The starting design is a nanobody that rests on a mostly loop-built surface of its target, a gamma-glutamylcyclotransferase AIG2-like domain-containing protein from Methylomicrobium. Every structure and outcome here reflects a computed view of the interface, not a laboratory measurement.

Target: MINDLLFVYGTLRRGSRHPLARLLAENAEWLGFAYFSGRLFDLGAYPGAVPSGDPAHRVRGELYRLDDPAAILPLLDRYEEFGEEFPEPNEFIRSLQAVRFKGCALKAWIYLYNWPTGNLTVPGQNHSHKLK

Starting nanobody: QVKLQQSGGGLVQPGGSLRLSCAASESISGEYSSGWYRQAPGNQRELVATINGHDYTVYADSVKGRFTISRDNAKNTVYLQMNNLEPGDTAVYYCNLRGGGLDDGRRRYWGQGTQVTVSS

In silico complex, binder last:
């Protein structure tokens, strides 16, 4: 069974002008805002989230239910450049994570930043609102 | 389409230095991420160094302390300074560019590659 929930926090959020964001909007049900226990890093042109056990760290995002996860997830993997066909280490990995939605914990797919974060800055802003 | 033009490779003795350049053909946002990768014969292409839109860098363990990635946003150019070169650094080096402002999302653009040969 393939989990059909997807949590997005970057360029694929609702309202993005990116063509894959429109594909997602047409092939998934937008459920609302959700939170992931993690830190959001501003990488310049796009954001990257990593898990965090610190209760003060949370990433606001949006939760989708995919109409057909077996058809859609491979397309998203290509967009995120996740997989064996891309040079290692992949910058983003798809991982099944707990997210909080309307007070409940649910499992959802998330694309997590996979490179070292040592001295990265956390600017506190959601990068997907930069639609330039 | 953005094209990446590489220069600066060649043959060098062990302990020597080279500087690789990777210039974009069009004006691009200073927020892009860029990196250098290398591929020796028979191996997968591997990350050497990357610099994000805020100038933070990541290096492969094998090159830390010897290689330095940098960027000149005014020239749309990324550099790799390679010092104290070893025969194990012999490879074709590729630059890449990633950013949401260049194309239809977070698409990678690759340079043509430049040979670096470290020979005793």
């Amino acid at each position: 069974m393939i989990n059909d929930l997807l949590f997005v926090y970057g360029t694929l959020r609702r309202g993005s002008r990116h063509p894959l964001a429109r594909l997602l909007a047409e092939n998934a049900e937008w459920l609302g805002f959700a939170y992931f226990s993690g830190r959001l890093f501003d990488l310049g042109a796009y954001p990257g989230a990593v898990p965090s056990g610190d209760p003060a760290h949370r990433v606001r995002g949006e939760l989708y239910r995919l109409d057909d996860p077996a058809a859609i997830l491979p397309l998203l993997d290509r967009y995120e450049e996740f997989g064996e066909e891309f040079p290692e280490p992949n910058e983003f990995i798809r991982s099944l994570q707990a997210v909080r939605f309307k007070g409940c914990a649910l499992k959802a797919w998330i694309y997590l930043y996979n490179w070292p974060t040592g001295n990265l800055t956390v600017p506190g802003q959601n990068h997907s609102h930069k639609l330039k | 389409q953005v094209k990446l033009q590489q220069s600066g490779g060649g043959l060098v003795q062990p302990g020597g230095s080279l500087r690789l350049s990777c210039a974009a053909s069009e004006s691009i946002s200073g927020e892009y991420s860029s990196g250098w990768y290398r591929q020796a014969p028979g191996n997968q292409r591997e990350l050497v160094a990357t610099i994000n839109g805020h100038d933070y860098t990541v290096y492969a363990d094998s090159v830390k302390g010897r290689f330095t990635i940098s960027r000149d946003n005014a020239k749309n150019t990324v550099y790799l300074q390679m010092n104290n070169l070893e025969p194990g650094d012999t490879a074709v080096y590729y630059c890449n560019l990633r950013g949401g402002g260049l194309d239809d999302g977070r698409r990678r653009y690759w340079g043509q590659g430049t040979q670096v040969t470290v020979s005793s």

Numbering runs sequentially along each chain, without an antibody scheme. The binder's CDR1 and CDR2 loops meet target residues D42 to A45, and CDR2 also reaches W115, P116, N119 and L120. In CDR3, R98, R106 and R108 form salt bridges with an acidic target patch of E80, E81 and E91. Framework residues Y37 and W110 lean against the target's P87.

Each design below is made from, and compared with, the best so far, called the reference.

## Design 1: Smaller side chains

What do Y32L, N52S and D104G, one in each CDR, do together? They are expected to reduce affinity, so the start remains the reference.

Binder N52 originally rests against target L43, while Y32 and D104 only graze the target's A45 and H18. Serine may be too short to cover L43, but the variant has no reliable pose to check this against.

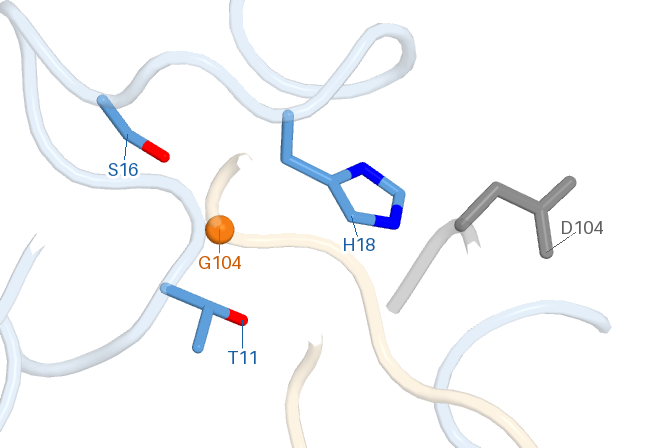
D104G is laid onto the earlier pose, with the old residue in gray, the new in orange, and target T11, S16 and H18 in blue. Only one of the repeated predictions is pictured each time, with dashes for its possible hydrogen bonds; the text follows the consensus of the predictions, so the two can differ.

## Design 2: The end of CDR2

How about Y56N and V58I in CDR2, with L102E in CDR3? This set is expected to enhance affinity and becomes the reference.

N56 keeps the tyrosine's packing against target N119 and L120, and adds hydrogen bonds to T121 and the N119 backbone. The backbone of binder T57 now bonds to N119 too. The larger I58 reaches target W115 as well as P116, while E102 just brushes target R17. A compact amide beside a fuller hydrophobic contact plausibly suits this surface, though no swap is tested alone.

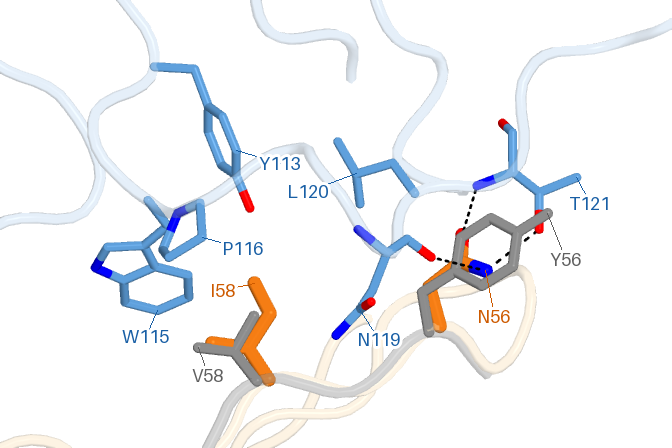
Y56N and V58I are shown with target W115, P116, N119, L120 and T121.

## Design 3: Fewer acids

Does anything change with E31N and S34M in CDR1, plus D104I in CDR3? Predicted affinity stays about the same, and the swaps are not kept.

Like the glutamate, N31 sits against target G44 and bonds backbone to backbone with A45, which needs no charge. Neither M34 nor I104 holds a steady contact, and new packing between binder L47 and target P89 brings no evident net gain.

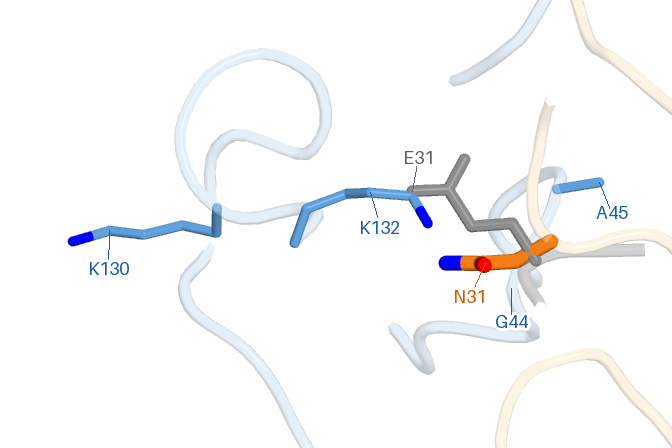
E31N appears near target G44 and A45.

## Design 4: Valine, tyrosine and glutamate

What if E31V in CDR1 comes with G99Y and D104E in CDR3? The expected effect is reduced affinity, and the reference stands.

V31 loses the hold on target G44 and A45, Y99 finds no steady partner, and E104 only skims target H18. The pose shifts: binder Y32 gains packing against A45 and Y46, but G53 loses its backbone bond to target L43 and R106 leaves target F92. The new side chains may not fit the earlier arrangement.

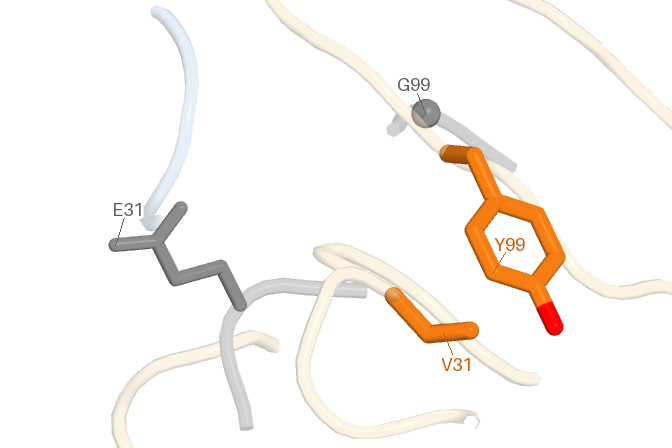
E31V and G99Y are shown with the old binder laid onto the new pose and no target residue close enough to draw.

## Design 5: The start of CDR3

How does the binder fare with R98W and G99P? The pair is expected to reduce affinity sharply and is dropped.

In the reference, R98 pairs with target E91, hydrogen-bonds to Y46 and lies against Y46 and W115. Tryptophan cannot supply that charge, and proline restricts a backbone that glycine leaves flexible. Either could explain why no dependable pose emerges.

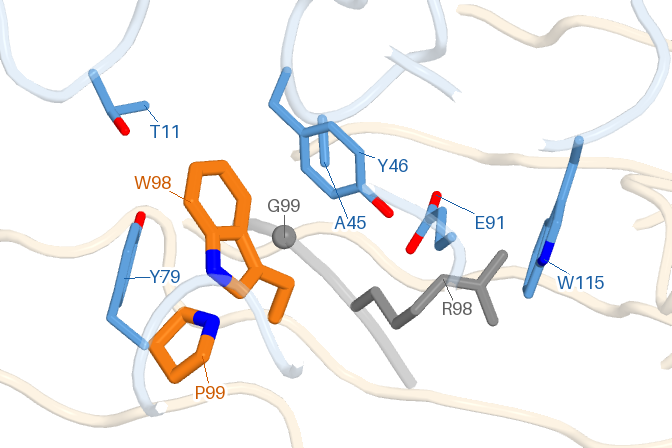
R98W and G99P are drawn with target A45, Y46, E91 and W115.

## Design 6: A swap in each loop

What follows from E31N, H54G and R106K? Together they are expected to reduce affinity, so none carries forward.

Binder H54 hydrogen-bonds to target D42 and covers D42 to G44. Glycine keeps only a faint touch on G44, and the neighboring G53 loses its backbone bond to target L43. N31 also loosens from this stretch, while K106 keeps the salt bridge to target E80 and trades packing on F92 for Y79. The missing histidine ring is a plausible cause, though not an isolated one.

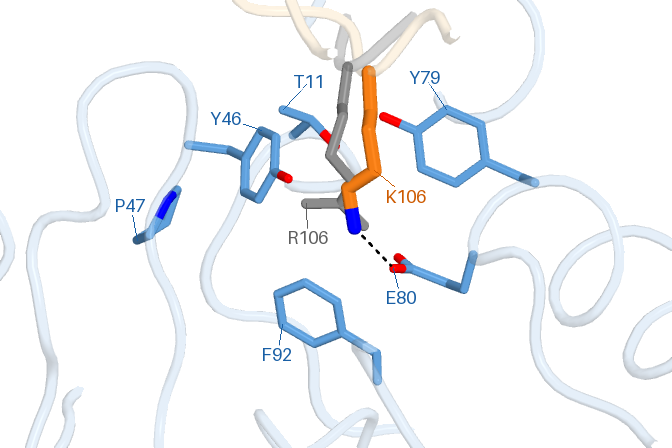
R106K is shown among target Y46, Y79, E80 and F92.

## Design 7: Larger residues in CDR2

What about H54Y with N56R? Affinity is expected to fall, leaving the reference unchanged.

Y54 still hydrogen-bonds to target D42 but no longer covers L43, and binder N52 and G53 lose hold of L43 as well. R56 keeps contact with target L120 but gives up the asparagine's hydrogen bonds to N119 and T121. These longer side chains may fit poorly where the loop lies close to the target.

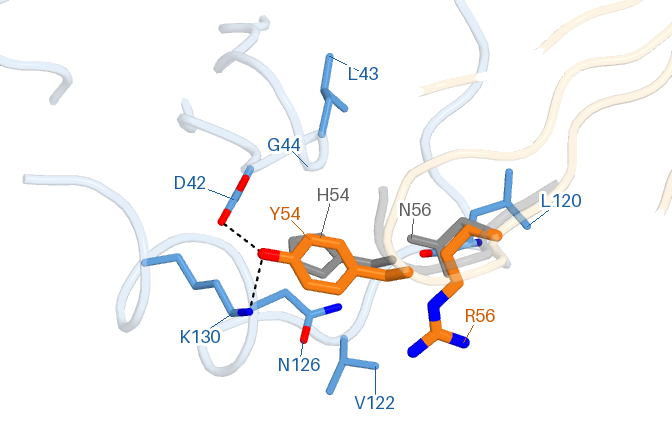
H54Y and N56R appear with target D42, L43, G44 and L120.

## Design 8: Glycine, phenylalanine and aspartate

Where do N52G and I58F in CDR2, with G99D in CDR3, lead? They are expected to reduce affinity greatly and are discarded.

G52 lets go of target L43, F58 meets target P116 but not W115, and D99 hardly reaches the target. Binder Y37 gains hydrogen bonds to P89 and W115, but framework residues Q44, R45 and L47 lose theirs to the backbone of target E84 and E88. Perhaps the swaps unseat the framework from that loop.

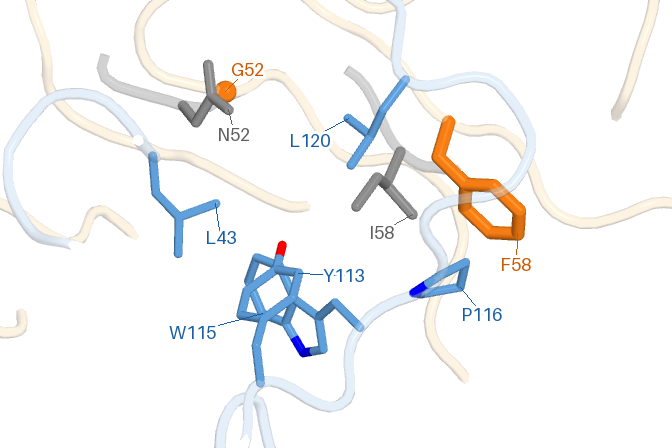
I58F and N52G are drawn beside target L43, W115 and P116.

## Design 9: Isoleucine and lysine in CDR3

What happens when G99I accompanies R106K? This pair is expected to enhance affinity, making it the new reference.

K106 retains the salt bridge to target E80 and the backbone hydrogen bond to Y79. It now nestles against T11, Y46 and Y79, where arginine lay against Y46 and F92. I99 only grazes target A45, but binder D103 gains a backbone bond to target R17, so the pair may settle CDR3 differently. Since design 6 also contains R106K, lysine alone guarantees no gain.

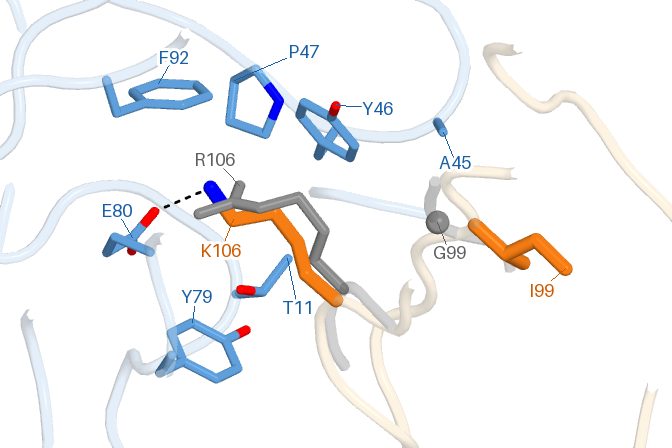
R106K and G99I are shown with target T11, A45, Y46, Y79 and E80.

## Design 10: Similar shapes in CDR2

Do N52D and T57S make a difference? They are expected to reduce affinity, and design 9 stays the reference.

D52 still lies against target L43, but binder H54 slips off that leucine, and S57 loses the backbone hydrogen bond to target N119. A negative charge may be unwelcome beside hydrophobic L43 and acidic D42, or threonine's branch may help position the backbone.

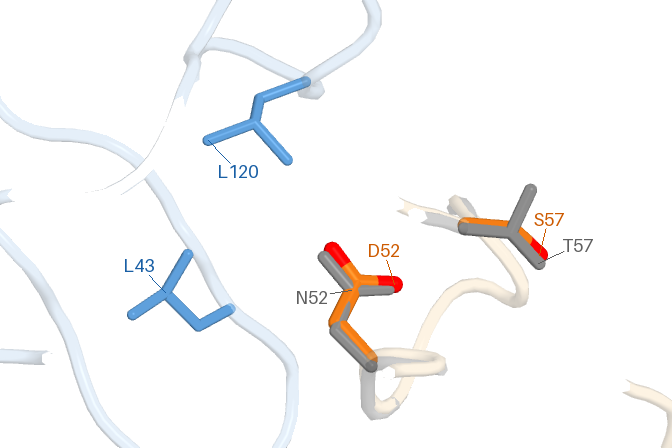
N52D and T57S appear near target L43 and L120.

## Design 11: Rearranged charges

What comes of S33D in CDR1 with D104G and R108G in CDR3? A large reduction in affinity is expected, so the swaps are set aside.

In the reference, D104 forms a salt bridge with target R17, while R108 pairs with target E81 and bonds to the Y79 backbone. Glycines remove those side chains, and D33 adds charge where serine lightly touched target L43, A45 and Y46. With no trustworthy pose, their roles remain uncertain.

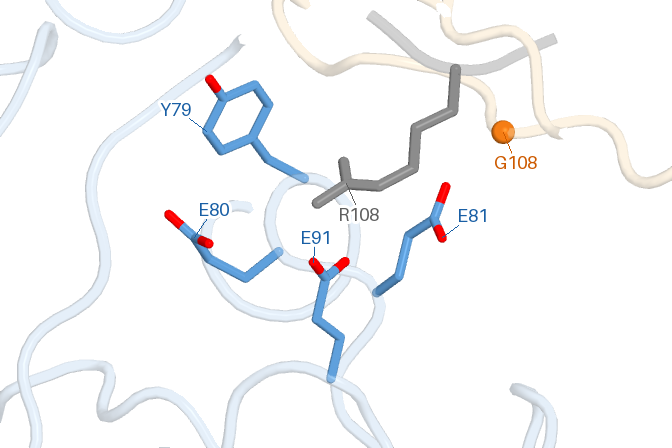
R108G is shown with target Y79, E80, E81 and E91.

## Design 12: Added bulk

How do T50L in CDR2 and D103E and G105H in CDR3 play out? This set is expected to reduce affinity steeply and is not retained.

Binder T50 normally sits against target W115, and D103 grips target R17 through both backbone and side chain. G105 lies close to target T11, S16, H18 and Y79. Larger residues might crowd these sites, but the variant yields no convincing pose to show it.

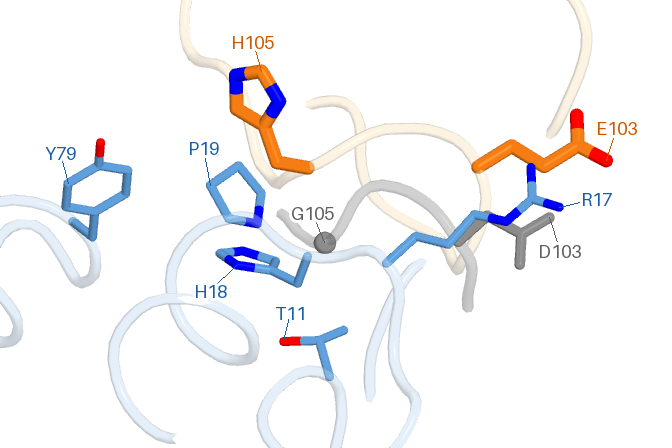
G105H and D103E are drawn with target T11, R17, H18 and Y79.

## Design 13: Neighboring glycines

What is the effect of G100I and G101F in CDR3? They are expected to reduce affinity, and the reference holds.

I100 gains packing against target T11, A45 and Y46, but F101 finds no stable contact. Binder S33 now hydrogen-bonds to target Y46, while R98 trades its bond to Y46 for the Y79 backbone and leaves W115. Framework R45 loses its backbone bond to target E88. These losses may outweigh the added packing.

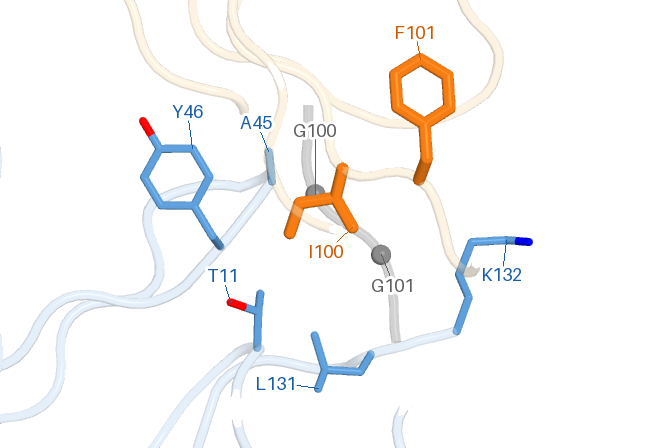
G100I and G101F appear beside target T11, A45 and Y46.

## Design 14: Leucine, glutamate and isoleucine

And I58L in CDR2, combined with D104E and G105I in CDR3? Reduced affinity is the expectation, so they are left behind.

L58 meets target W115 and P116 just as isoleucine does. I105 gains contact with target H18, but E104 loses the salt bridge to target R17, and binder D103 loses its backbone bond there. The contacts suggest the cost lies in CDR3.

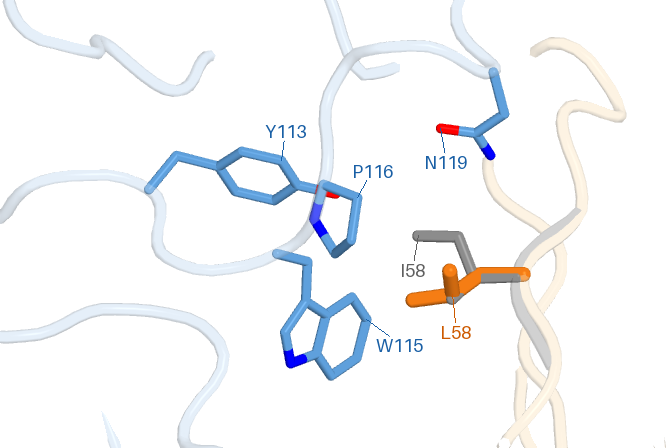
I58L is shown with target Y113, W115, P116 and N119.

## Design 15: Tyrosine and lysine in CDR3

What does pairing G100Y with R108K do? It is expected to reduce affinity, and design 9 remains the reference.

Y100 settles against target T11 and A45. K108 keeps the salt bridge to target E81 but lacks the bond to the Y79 backbone, which arginine's broader head may be better shaped to make. Binder D103 also loosens from target R17, and H54 from target L43.

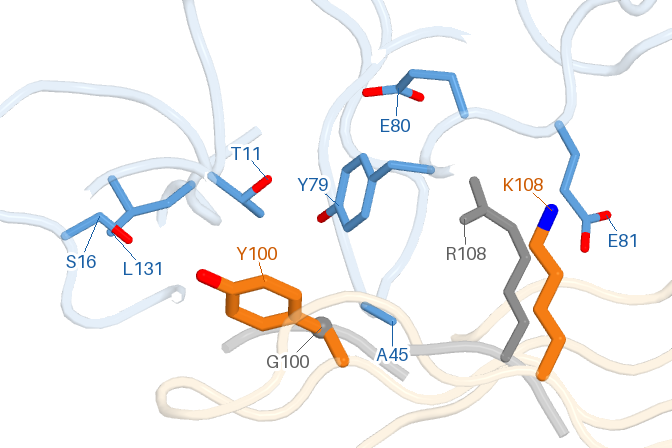
R108K and G100Y are drawn with target T11, A45, Y79 and E81.

## Design 16: Tyrosines and an asparagine

What if G100Y comes instead with D104Y in CDR3 and E31N in CDR1? This combination is expected to enhance affinity and takes over as the reference.

Y100 lies against target T11, H18 and A45. N31 restores a backbone bond to A45 that E31 lacks in design 9. Y104 gives up the salt bridge to target R17, but binder E102 now rests against R17 and bonds to the H18 backbone.

Binder D103 and H54 loosen as in design 15, so those losses alone cannot explain that result. Keeping R108 and gaining new backbone bonds may make the difference.

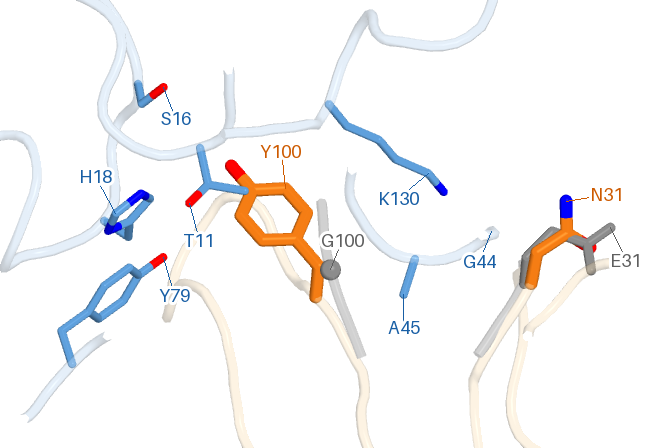
G100Y and E31N appear with target T11, H18, G44 and A45.

## What this target wants

Design 16 is the best overall, with predicted affinity far above the start. It carries E31N, Y56N, V58I, G99I, G100Y, L102E, D104Y and R106K.

Final nanobody: QVKLQQSGGGLVQPGGSLRLSCAASESISGNYSSGWYRQAPGNQRELVATINGHDNTIYADSVKGRFTISRDNAKNTVYLQMNNLEPGDTAVYYCNLRIYGEDYGKRRYWGQGTQVTVSS

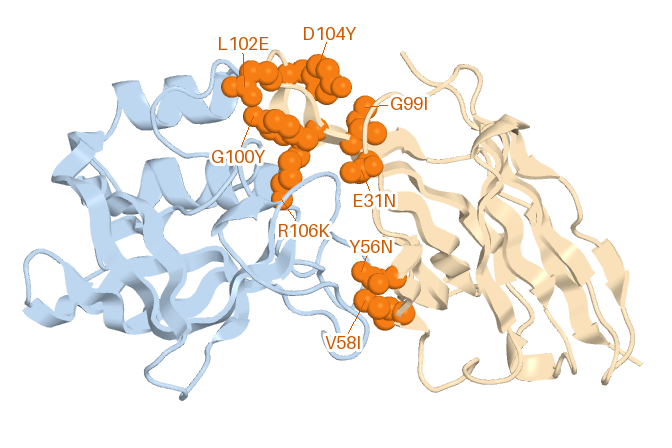
The final complex shows the target in pale blue and the binder in pale orange, with side chains that differ from the start as orange spheres.

The predictions favor positive charge facing the target's E80, E81 and E91: arginine at binder positions 98 and 108, and lysine at 106 in company with I99. They also favor a CDR3 that reaches target R17 and H18, here through E102, acidic D103 and aromatic Y100, whose value depends on its accompanying swaps.

In CDR2, they favor polar N52 and H54 along target D42 to G44, a compact amide at 56 for target N119, and T50 and hydrophobic I58 against target W115. Backbone bonds recur throughout, from binder N31, G53 and T57 and from framework R45 and L47, while aromatic Y37 and W110 cover target P87.

The predictions disfavor combinations that remove R98 or R108, replace N52 or H54, or add bulk at G101 or G105. Designs that lose the backbone bonds to target L43 or E88 consistently fare worse. Because every design changes several residues, these preferences are firmer for the combinations than for any single swap.